# Designing a nanobody against RPABC3

The target is DNA-directed RNA polymerases I, II, and III subunit RPABC3, from Cuscuta sect. Cleistogrammica.

Target sequence: MSNIVFDETFKIVGIDVDGKIYDKVSRIDAKGEDGITDMVLDINSEIYPVFVNKLYRMVLSRTLDLGGSDNHPEGKTISLADKFEYIMHGLLYKVAEESSKVAVYISFGGLQLKLCSAPLNMSKFKLDQRLFLLLRKI

Starting nanobody, numbered sequentially rather than by an antibody scheme: QVQLVESGGGLVQAEGSLRLSCLVSGDVILIISMGWYRQAPGKQREFVARIQDSGITNYADSVRGRFTISKDNSKKTLYLQMGSLQPEDTAVYYCRLDSIDIYWGQGTQVTVSS

In silico complex, binder last:
């Protein structure tokens, strides 16, 4: 199985709706285009501003590399970092059941993610897993 | 160079069925998922269905129970079996491949008459 744990396109539906605590951090609320996934995510909005009603691809991956060898002439090293605009590395510290859905909680040095979706979409998450979060505008 | 070519669209009566195909050509390093989107005249493109490389599927509520997404890895082909078609399903249907980059096909027209 690939190192990609989650991949979804989100529409931003709110930014800082409960007020802003830090000038350089925004809390975004987003809805997955599948109609069932919800995301609440803290980002450094000074370096990566996002906008309501715009679409963003969010990937969670165990690694930034896609399987190339660093020193193998025939294997190109493909980095996810080269294709995404904003990257954070964090620790999955909580998995919870919420009615018919599963929620995961990841901390990226204090910036929080709550991601909630149907159990089949959440099957690759493990407690204490370290993950990269990658964002790009669509 | 990756290319997606849709086929199988056409005119069908309400309650009828169609099967769309999407052929993937070129060298794809990584397939995360493939899916179908559609765009009716004057509307924004909307999600229809997706299949992850693992086989996990997701459907828009408007098509759940009527449409089935599948793939044949040996033929590098994505399918959408559409049943119980209604005039509201009339749209151009696009194939999408989610790799490192996102690729789109050119679309195939589906028209459902009453």
């Amino acid at each position: 199985m690939s190192n990609i744990v989650f991949d979804e396109t989100f529409k931003i539906v709110g930014i800082d709706v409960d007020g802003k605590i830090y000038d350089k951090v925004s809390r975004i609320d987003a809805k997955g285009e599948d109609g069932i996934t919800d995301m609440v995510l803290d980002i450094n909005s000074e370096i990566y501003p996002v906008f309501v009603n715009k679409l963003y691809r969010m990937v969670l991956s165990r690694t930034l590399d896609l399987g190339g060898s660093d020193n193998h002439p025939e294997g190109k090293t493909i980095s996810l970092a080269d294709k995404f605009e904003y990257i954070m590395h964090g620790l999955l510290y909580k998995v919870a059941e919420e009615s018919s859905k599963v929620a995961v909680y990841i901390s990226f040095g204090g910036l929080q993610l709550k991601l909630c979706s149907a159990p089949l979409n959440m099957s690759k998450f493990k407690l204490d897993q370290r993950l990269f979060l990658l964002l790009r505008k669509i | 160079q990756v290319q997606l070519v849709e086929s199988g669209g056409g005119l069908v009566q309400a309650e009828g069925s169609l099967r769309l195909s999407c052929l993937v050509s070129g060298d794809v390093i990584l397939i995360i998922s493939m899916g179908w989107y559609r765009q009716a005249p004057g509307k924004q493109r909307e999600f229809v269905a997706r299949i992850q490389d693992s086989g996990i599927t997701n459907y828009a509520d408007s098509v759940r129970g009527r449409f089935t997404i599948s793939k044949d890895n040996s033929k590098k082909t994505l399918y959408l079996q559409m049943g119980s078609l209604q005039p509201e399903d009339t749209a151009v249907y696009y194939c999408r491949l989610d790799s490192i980059d996102i690729y789109w096909g050119q679309g195939t027209q589906v028209t459902v008459s009453s």

All structures and outcomes here are model-based predictions, and none has been checked by experiment.

## Across the three CDR loops

Q: What does p.Ser54Ile + p.Tyr59Phe + p.Arg96Glu do? In the binder's CDR2, Ser54 has no steady partner and Tyr59 grazes target Asp34. In CDR3, Arg96 hydrogen-bonds to target Thr9.

A: The variant greatly underperforms the starting design in silico, leaving that design as the incumbent, the best so far. No reliable pose emerges. Charge reversal at position 96 is a plausible but unisolated cause.

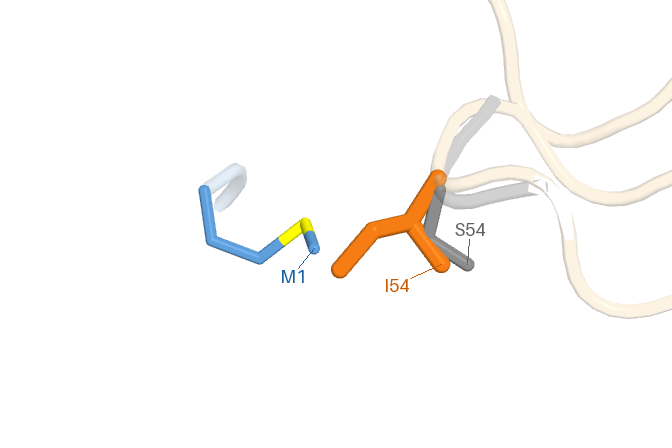
The p.Ser54Ile site, laid onto the earlier pose near target Met1, with the old side chain gray, the new one orange and the target blue. These views use one predicted model apiece and draw its polar contacts as dashes; the text counts only contacts that most of the models share.

Q: How does p.Ile29Phe + p.Ser54Phe + p.Asn58Ser fare? CDR1's Ile29 rests against target Ile78, binder Ser54 is unpartnered, and CDR2's Asn58 hydrogen-bonds to target Asn121.

A: It underperforms by a wide margin and cannot be placed with confidence. The new aromatic rings may be hard to accommodate, though no contacts are available to confirm this.

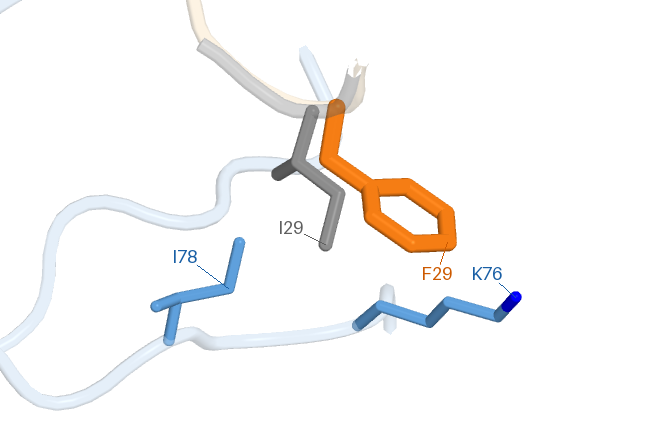
The p.Ile29Phe site beside target Lys76 and Ile78.

Q: What about p.Ile32Tyr + p.Asp98Trp + p.Ile100Tyr? CDR1's Ile32 touches target Ile4 and Asp7, and CDR3's Asp98 lies near that same acid. Binder Ile100 contacts target Leu66, Ile78 and Lys83, with a backbone hydrogen bond to Arg57.

A: This variant also underperforms severely in silico, with no trustworthy pose. Every replacement is bulkier, so crowding is a reasonable guess.

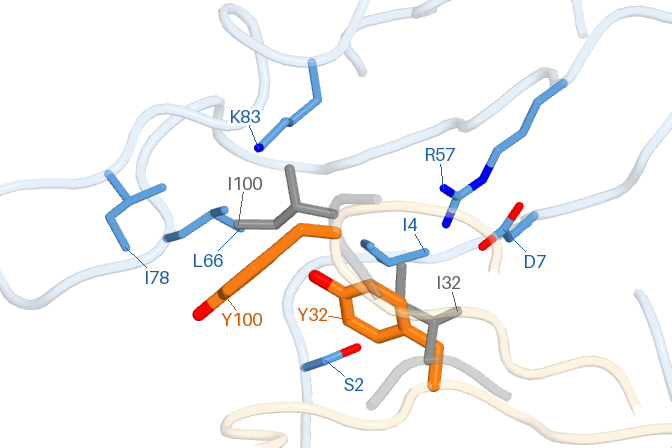
Mutations p.Ile100Tyr + p.Ile32Tyr among target Ser2, Ile4, Asp7, Arg57, Leu66, Ile78 and Lys83.

Q: What follows from p.Ile32Val + p.Arg50Leu + p.Ile102Leu? Binder Ile32 meets target Ile4 and Asp7, CDR2's Arg50 forms a salt bridge with target Glu8, and CDR3's Ile102 leans on target Arg57.

A: The variant underperforms heavily, and its placement is uncertain. The mutations at 32 and 102 are conservative, so suspicion falls on Leu50, which cannot form a salt bridge.

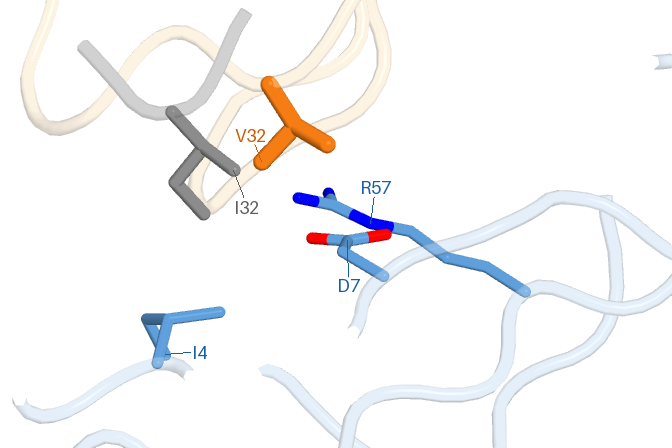
The p.Ile32Val site with target Ile4, Asp7 and Arg57.

Q: How does p.Leu30Ile + p.Ser54Asp + p.Ile100Pro compare? CDR1's Leu30 touches target Leu66, and binder Ser54 is free. Binder Ile100 lies against target Leu66, Ile78 and Lys83 and has a backbone bond to Arg57.

A: It outperforms the start in silico and becomes the incumbent. Ile30 reaches target Met1, Leu66 and Ile78, while Asp54 forms a salt bridge with target Lys124. Pro100 nestles against target Ile78, Leu80 and Lys83, with a backbone hydrogen bond to Arg136. Binder Gln52 and Asn58 gain hydrogen bonds to target Lys124 and Asp34, respectively. Charge pairing, broader packing and a stiffer CDR3 could all contribute.

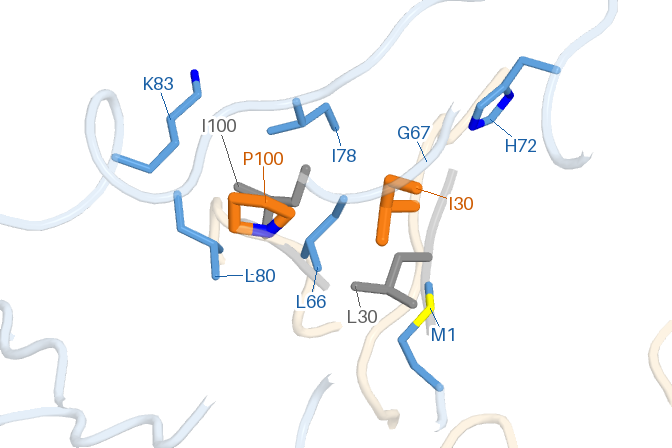
Mutations p.Ile100Pro + p.Leu30Ile with target Met1, Leu66, Gly67, His72, Ile78, Leu80 and Lys83.

## The charged and polar contacts

Q: What happens with p.Arg96Thr alone? Binder Arg96 hydrogen-bonds to target Thr9, but also sits near the target's positively charged Arg57.

A: The variant greatly underperforms the incumbent, yielding no dependable pose. Arginine's reach or charge apparently matters more than any repulsion it suffers.

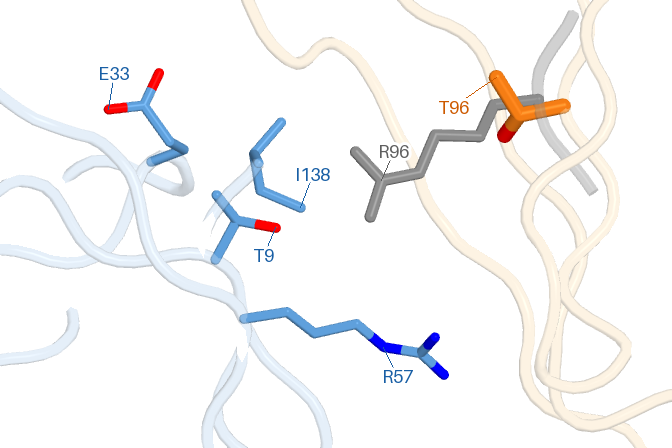
The p.Arg96Thr site with target Thr9, Glu33, Arg57 and Ile138.

Q: Where does p.Ile29Leu + p.Arg50Asn + p.Asp101Tyr lead? Binder Ile29 now touches target Lys76 and Ile78, and binder Arg50 pairs with target Glu8. CDR3's Asp101 forms salt bridges with target Lys83 and Arg136.

A: In silico it underperforms badly, without a convincing pose. Removing charge pairs from both CDR2 and CDR3 is the likely cost, though their shares are unknown.

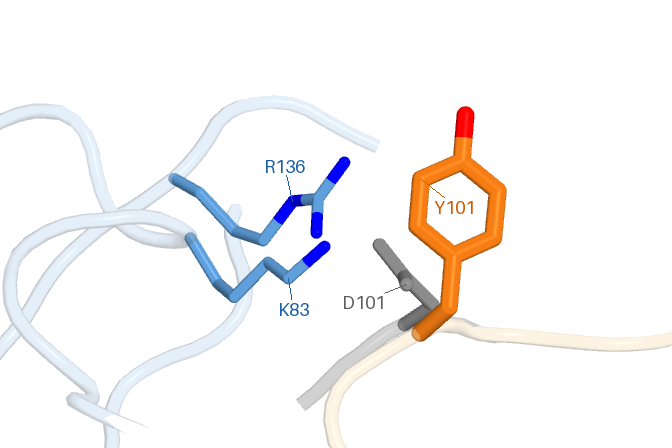
Mutation p.Asp101Tyr, laid onto the earlier pose beside target Lys83 and Arg136.

Q: What comes of p.Ile56Gln + p.Asn58Arg + p.Asp101Glu? CDR2's Ile56 brushes target Leu120, Ser123 and Lys124. Binder Asn58 bonds to target Asp34, and binder Asp101 pairs with target Lys83 and Arg136.

A: It underperforms the incumbent. Gln56 hydrogen-bonds to the backbone of target Leu120, and Arg58 engages the target's Asp7 backbone, Glu8 and Asn121. Glu101 keeps target Lys83 but loses Arg136. Binder Gln52 releases target Lys124, binder Ile30 leaves target Met1, and binder Ile102 shifts from target Arg57 to Ile138. The new contacts seemingly fail to repay those displaced.

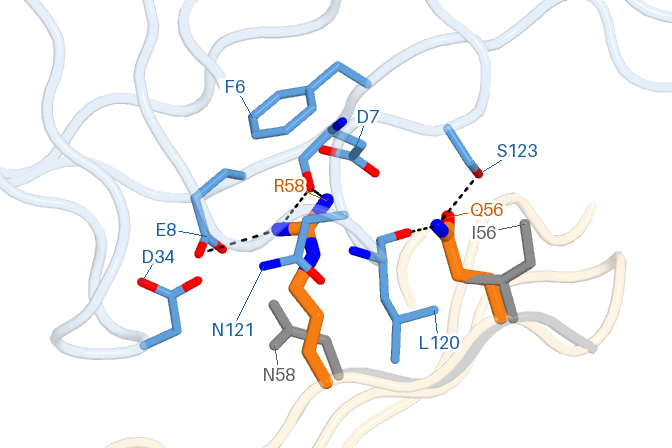
Mutations p.Asn58Arg + p.Ile56Gln with target Phe6, Asp7, Glu8, Asp34, Leu120, Asn121 and Ser123.

Q: What is the effect of p.Ile29Pro + p.Gln52Ala + p.Asn58Ala? Binder Ile29 contacts target Lys76 and Ile78, while CDR2's Gln52 and Asn58 hydrogen-bond to target Lys124 and Asp34, respectively.

A: The variant roughly ties in silico, and the incumbent stays. Pro29 and Ala52 have no steady partners, and Ala58 only skims target Asn121. Binder Pro100 trades target Leu80 for Leu66, and binder Ile102 leaves target Arg57. The replaced side chains appear dispensable here.

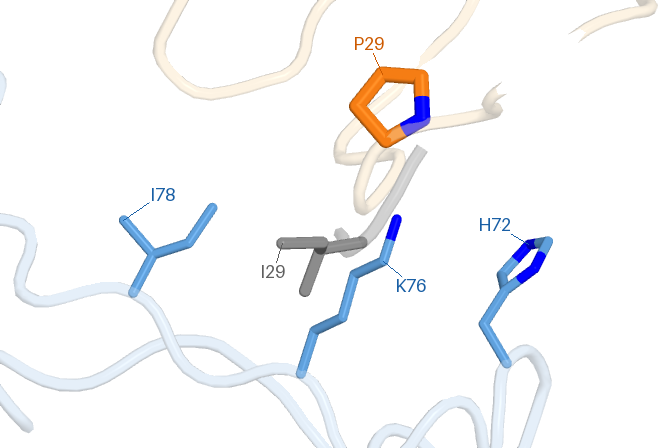
The p.Ile29Pro site with target His72, Lys76 and Ile78.

Q: How about p.Ile29Leu + p.Asp54Trp + p.Tyr59Asn? Binder Ile29 meets target Lys76 and Ile78. In CDR2, Asp54 pairs with target Lys124 and Tyr59 lightly contacts target Asp34.

A: It underperforms by far, and no pose is reliable. Replacing a salt-bridging acid with bulky tryptophan may be responsible, but the other mutations cannot be cleared.

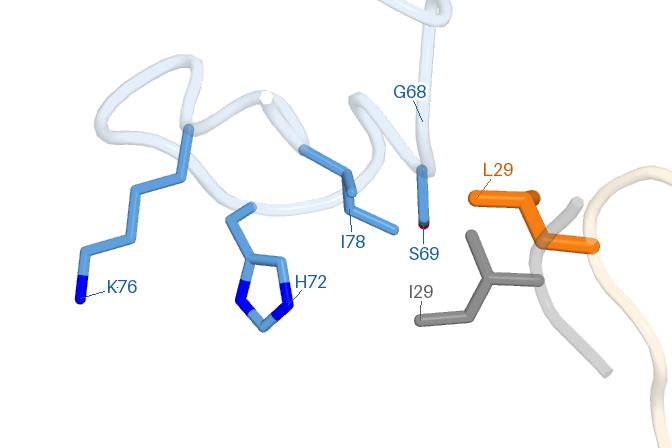
The p.Ile29Leu site with target Gly68, Ser69, His72, Lys76 and Ile78.

## The CDR3 tip and the CDR2 edge

Q: What results from p.Ile30Leu + p.Asp53Ile + p.Pro100Ile? Binder Ile30 touches target Met1, Leu66 and Ile78, and CDR2's Asp53 grazes target Met1. Binder Pro100 contacts target Ile78, Leu80 and Lys83, with a backbone bond to Arg136.

A: This variant underperforms in silico. Leu30 touches only target Leu66, and Ile53 finds no partner. Ile100 regains the backbone bond to target Arg57 but misses Leu80. Binder Tyr37 and Asn58 lose hydrogen bonds to target Glu33 and Asp34. Since Asp54 remains, this suggests that Ile30, Pro100 or both helped earlier, although Ile53 clouds the comparison.

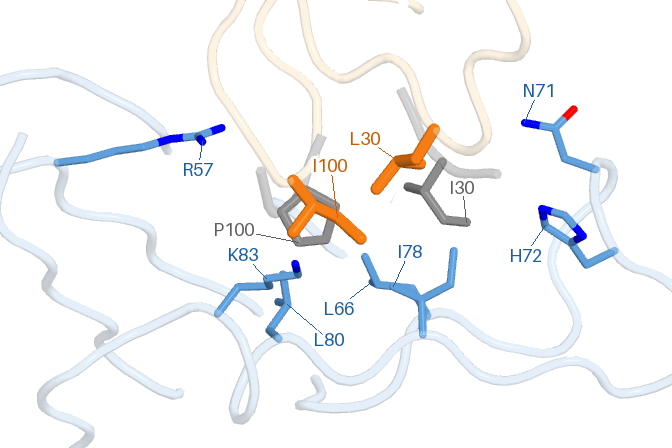
Mutations p.Pro100Ile + p.Ile30Leu with target Arg57, Leu66, Asn71, His72, Ile78, Leu80 and Lys83.

Q: What does p.Asn58Tyr do by itself? Binder Asn58 hydrogen-bonds to target Asp34.

A: It underperforms sharply. Tyr58 lies against target Asn121 and makes no bond to Asp34. Alanine also gave up that bond in a variant that tied, so the large, rigid ring is the likelier problem.

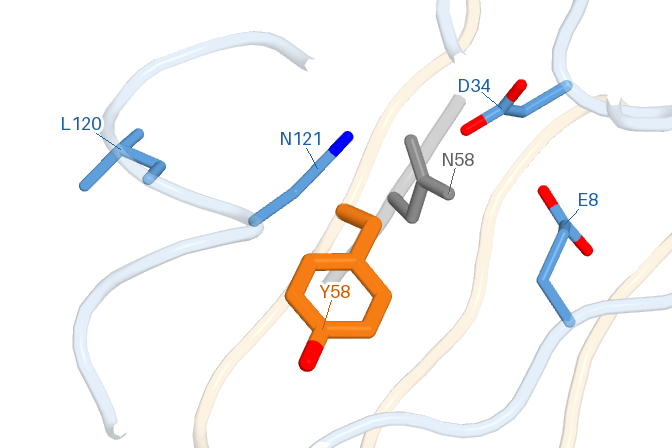
The p.Asn58Tyr site with target Glu8, Asp34, Leu120 and Asn121.

Q: And p.Asn58Tyr + p.Asp101Gly + p.Ile102Ser? Binder Asn58 bonds to target Asp34. In CDR3, Asp101 pairs with target Lys83 and Arg136, and Ile102 rests on target Arg57.

A: The combination greatly underperforms in silico and lacks a credible pose. Tyr58 is already costly alone, and stripping down the CDR3 side chains probably removes further support.

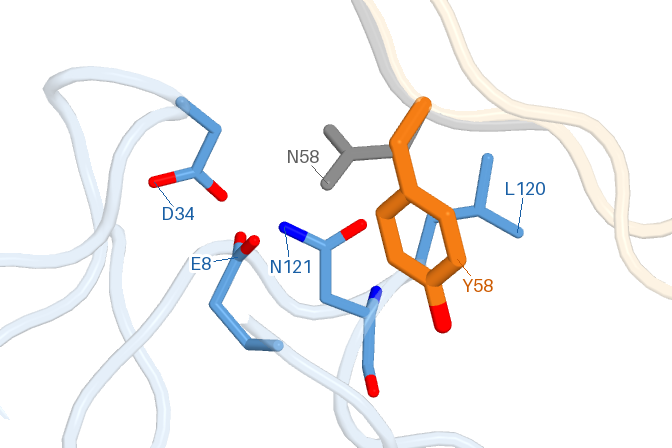
Mutation p.Asn58Tyr, laid onto the earlier pose among target Glu8, Asp34, Leu120 and Asn121.

Q: How does p.Asp98Asn fare? Binder Asp98 lies against target Arg57 and close to the target's negatively charged Asp7.

A: It outperforms the incumbent by a wide margin in silico and takes its place. Asn98 hydrogen-bonds to target Asp7, although binder Ile30 loses target Met1 and binder Asp101 loses its bridge to target Arg136. A neutral amide of nearly the same size likely turns repulsion into attraction. Tryptophan also removed this charge, but added bulk and came with other mutations.

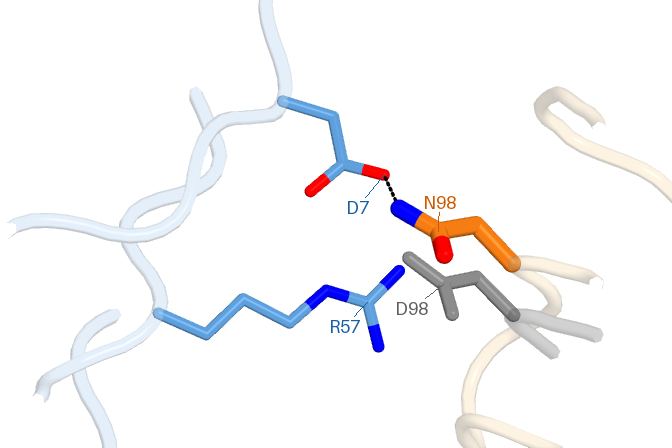
The p.Asp98Asn site with target Asp7 and Arg57.

## CDR1 packing and the CDR2 face

Q: What happens with p.Ile29Pro + p.Ile30Val + p.Ile32Phe? In the incumbent's CDR1, Ile29 touches target Ile78, Ile30 touches target Leu66, and Ile32 touches target Ile4 and Asp7.

A: The variant performs about equally and is not carried forward. Pro29 keeps target Ile78, while Val30 only brushes target Leu66 and Ile78. Phe32 spans target Ile4, Leu66 and Leu80, and binder Pro100 loses target Lys83. Packing gained at position 32 may offset what is lost nearby.

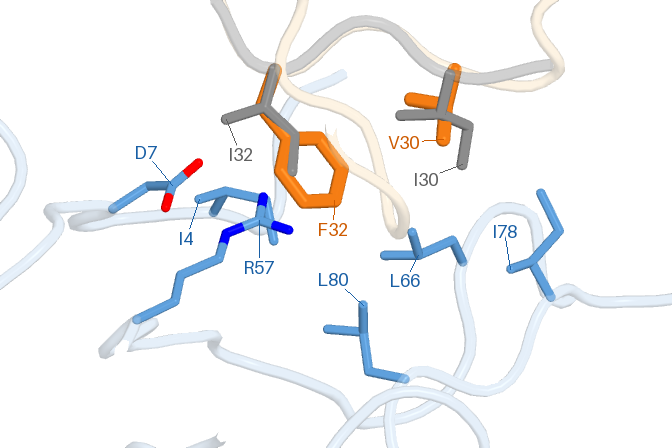
Mutations p.Ile32Phe + p.Ile30Val with target Ile4, Asp7, Arg57, Leu66, Ile78 and Leu80.

Q: What about p.Ile29Ala + p.Asn58Gln + p.Ile102Leu? Binder Ile29 and Ile102 rest on target Ile78 and Arg57, respectively. Binder Asn58 now only grazes target Asp34 and Asn121.

A: This variant outperforms in silico and becomes the incumbent. Ala29 and Leu102 keep the same partners, while Gln58 lies against target Asn121 and hydrogen-bonds to it. Binder Arg96 loses its bond to target Thr9. Glutamine's extra reach is an appealing explanation, but no variant isolates it.

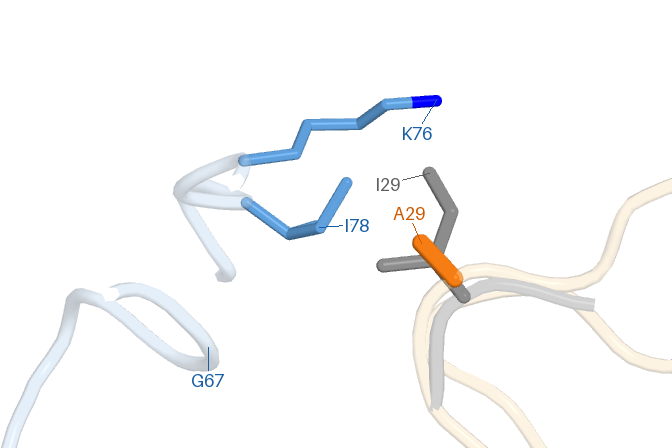
The p.Ile29Ala site with target Gly67, Lys76 and Ile78.

Q: Where does p.Ala29Val + p.Ile30Lys + p.Arg50Ser land? Binder Ala29 touches target Ile78, binder Ile30 covers target Leu66, Gly67 and Ile78, and binder Arg50 pairs with target Glu8.

A: It underperforms drastically, with no secure placement. Lys30 would bring a charge to a nonpolar patch, and Ser50 cannot keep the salt bridge. Either could explain the drop.

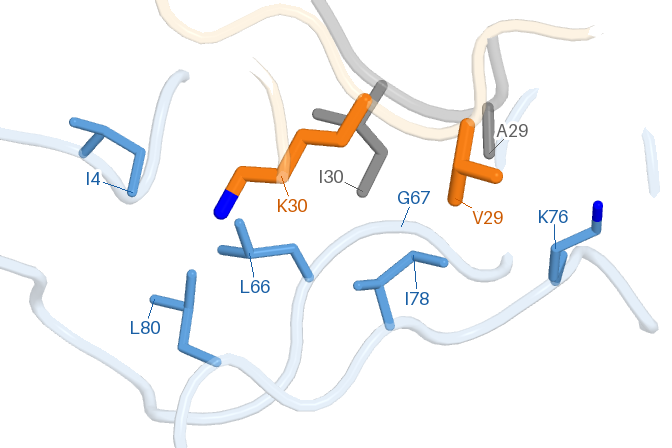
Mutations p.Ile30Lys + p.Ala29Val, laid onto the earlier pose with target Ile4, Leu66, Gly67, Lys76, Ile78 and Leu80.

Q: How does p.Arg50Gln + p.Ile56Arg + p.Leu102Val compare? Binder Arg50 pairs with target Glu8, while binder Ile56 and Leu102 lean on target Leu120 and Arg57, respectively.

A: In silico it greatly underperforms. Gln50 bonds to the backbone of target Asp7, and Arg56 bonds to the backbones of target Val5 and Asn121 while touching Leu120 and Lys124. Val102 scarcely reaches target Arg57 and Ile138. Binder Ser33 and Gln58 gain hydrogen bonds, but binder Gln52, Arg96 and Asn98 lose their links to target Lys124, Glu33 and Asp7, respectively. The new bonds seem a poor exchange for the lost salt bridges and polar network.

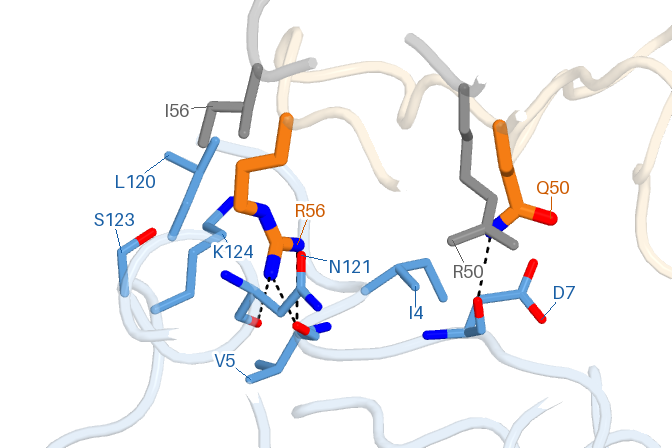
Mutations p.Ile56Arg + p.Arg50Gln with target Ile4, Val5, Asp7, Leu120, Asn121, Ser123 and Lys124.

## The whole interface

The overall best design carries p.Ile29Ala + p.Leu30Ile + p.Ser54Asp + p.Asn58Gln + p.Asp98Asn + p.Ile100Pro + p.Ile102Leu. It far outperforms the start in silico, and its interface is predicted with confidence.

Final sequence: QVQLVESGGGLVQAEGSLRLSCLVSGDVAIIISMGWYRQAPGKQREFVARIQDDGITQYADSVRGRFTISKDNSKKTLYLQMGSLQPEDTAVYYCRLNSPDLYWGQGTQVTVSS

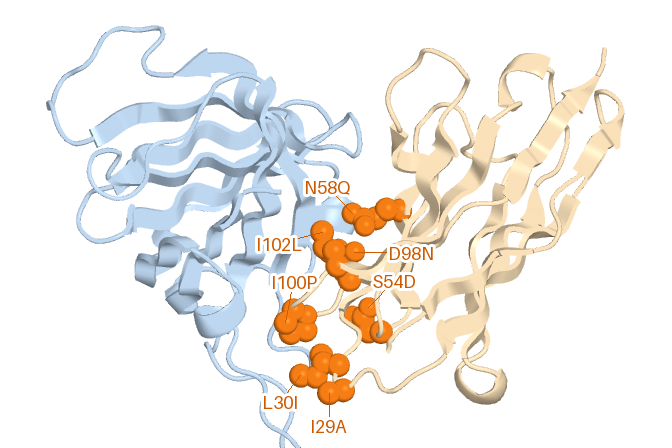
The final complex, with the target pale blue, the binder pale orange and side chains that differ from the start as orange spheres.

Opposite the target's acidic residues, the predictions favor positive charges and hydrogen-bond donors. Binder Arg50 pairs with target Glu8, while binder Arg96 and framework Tyr37 engage target Glu33. The clearest lesson is to offer target Asp7 a small neutral amide at binder position 98. Opposite target Lys124 and Lys83, the favored design places aspartates at binder positions 54 and 101.

On the nonpolar patch around target Leu66, Ile78 and Leu80, the predictions favor compact hydrophobic residues such as binder Ile30 and Pro100. In the final model, binder Ser99 and Pro100 also make backbone hydrogen bonds to target Arg57. Nonpolar side chains at binder positions 32, 56 and 102 complete the packing, and a flexible amide at 58 reaches target Asn121. Binder position 29 appears to need little bulk.

The predictions argue against an acid at binder position 98, tyrosine at 58 and the loss of Arg96. Every variant lacking binder Arg50 or Asp101 also underperforms, as does the one with Lys30, though always alongside other mutations. Overall, they favor keeping the existing charge pairs over trading them for extra hydrogen bonds.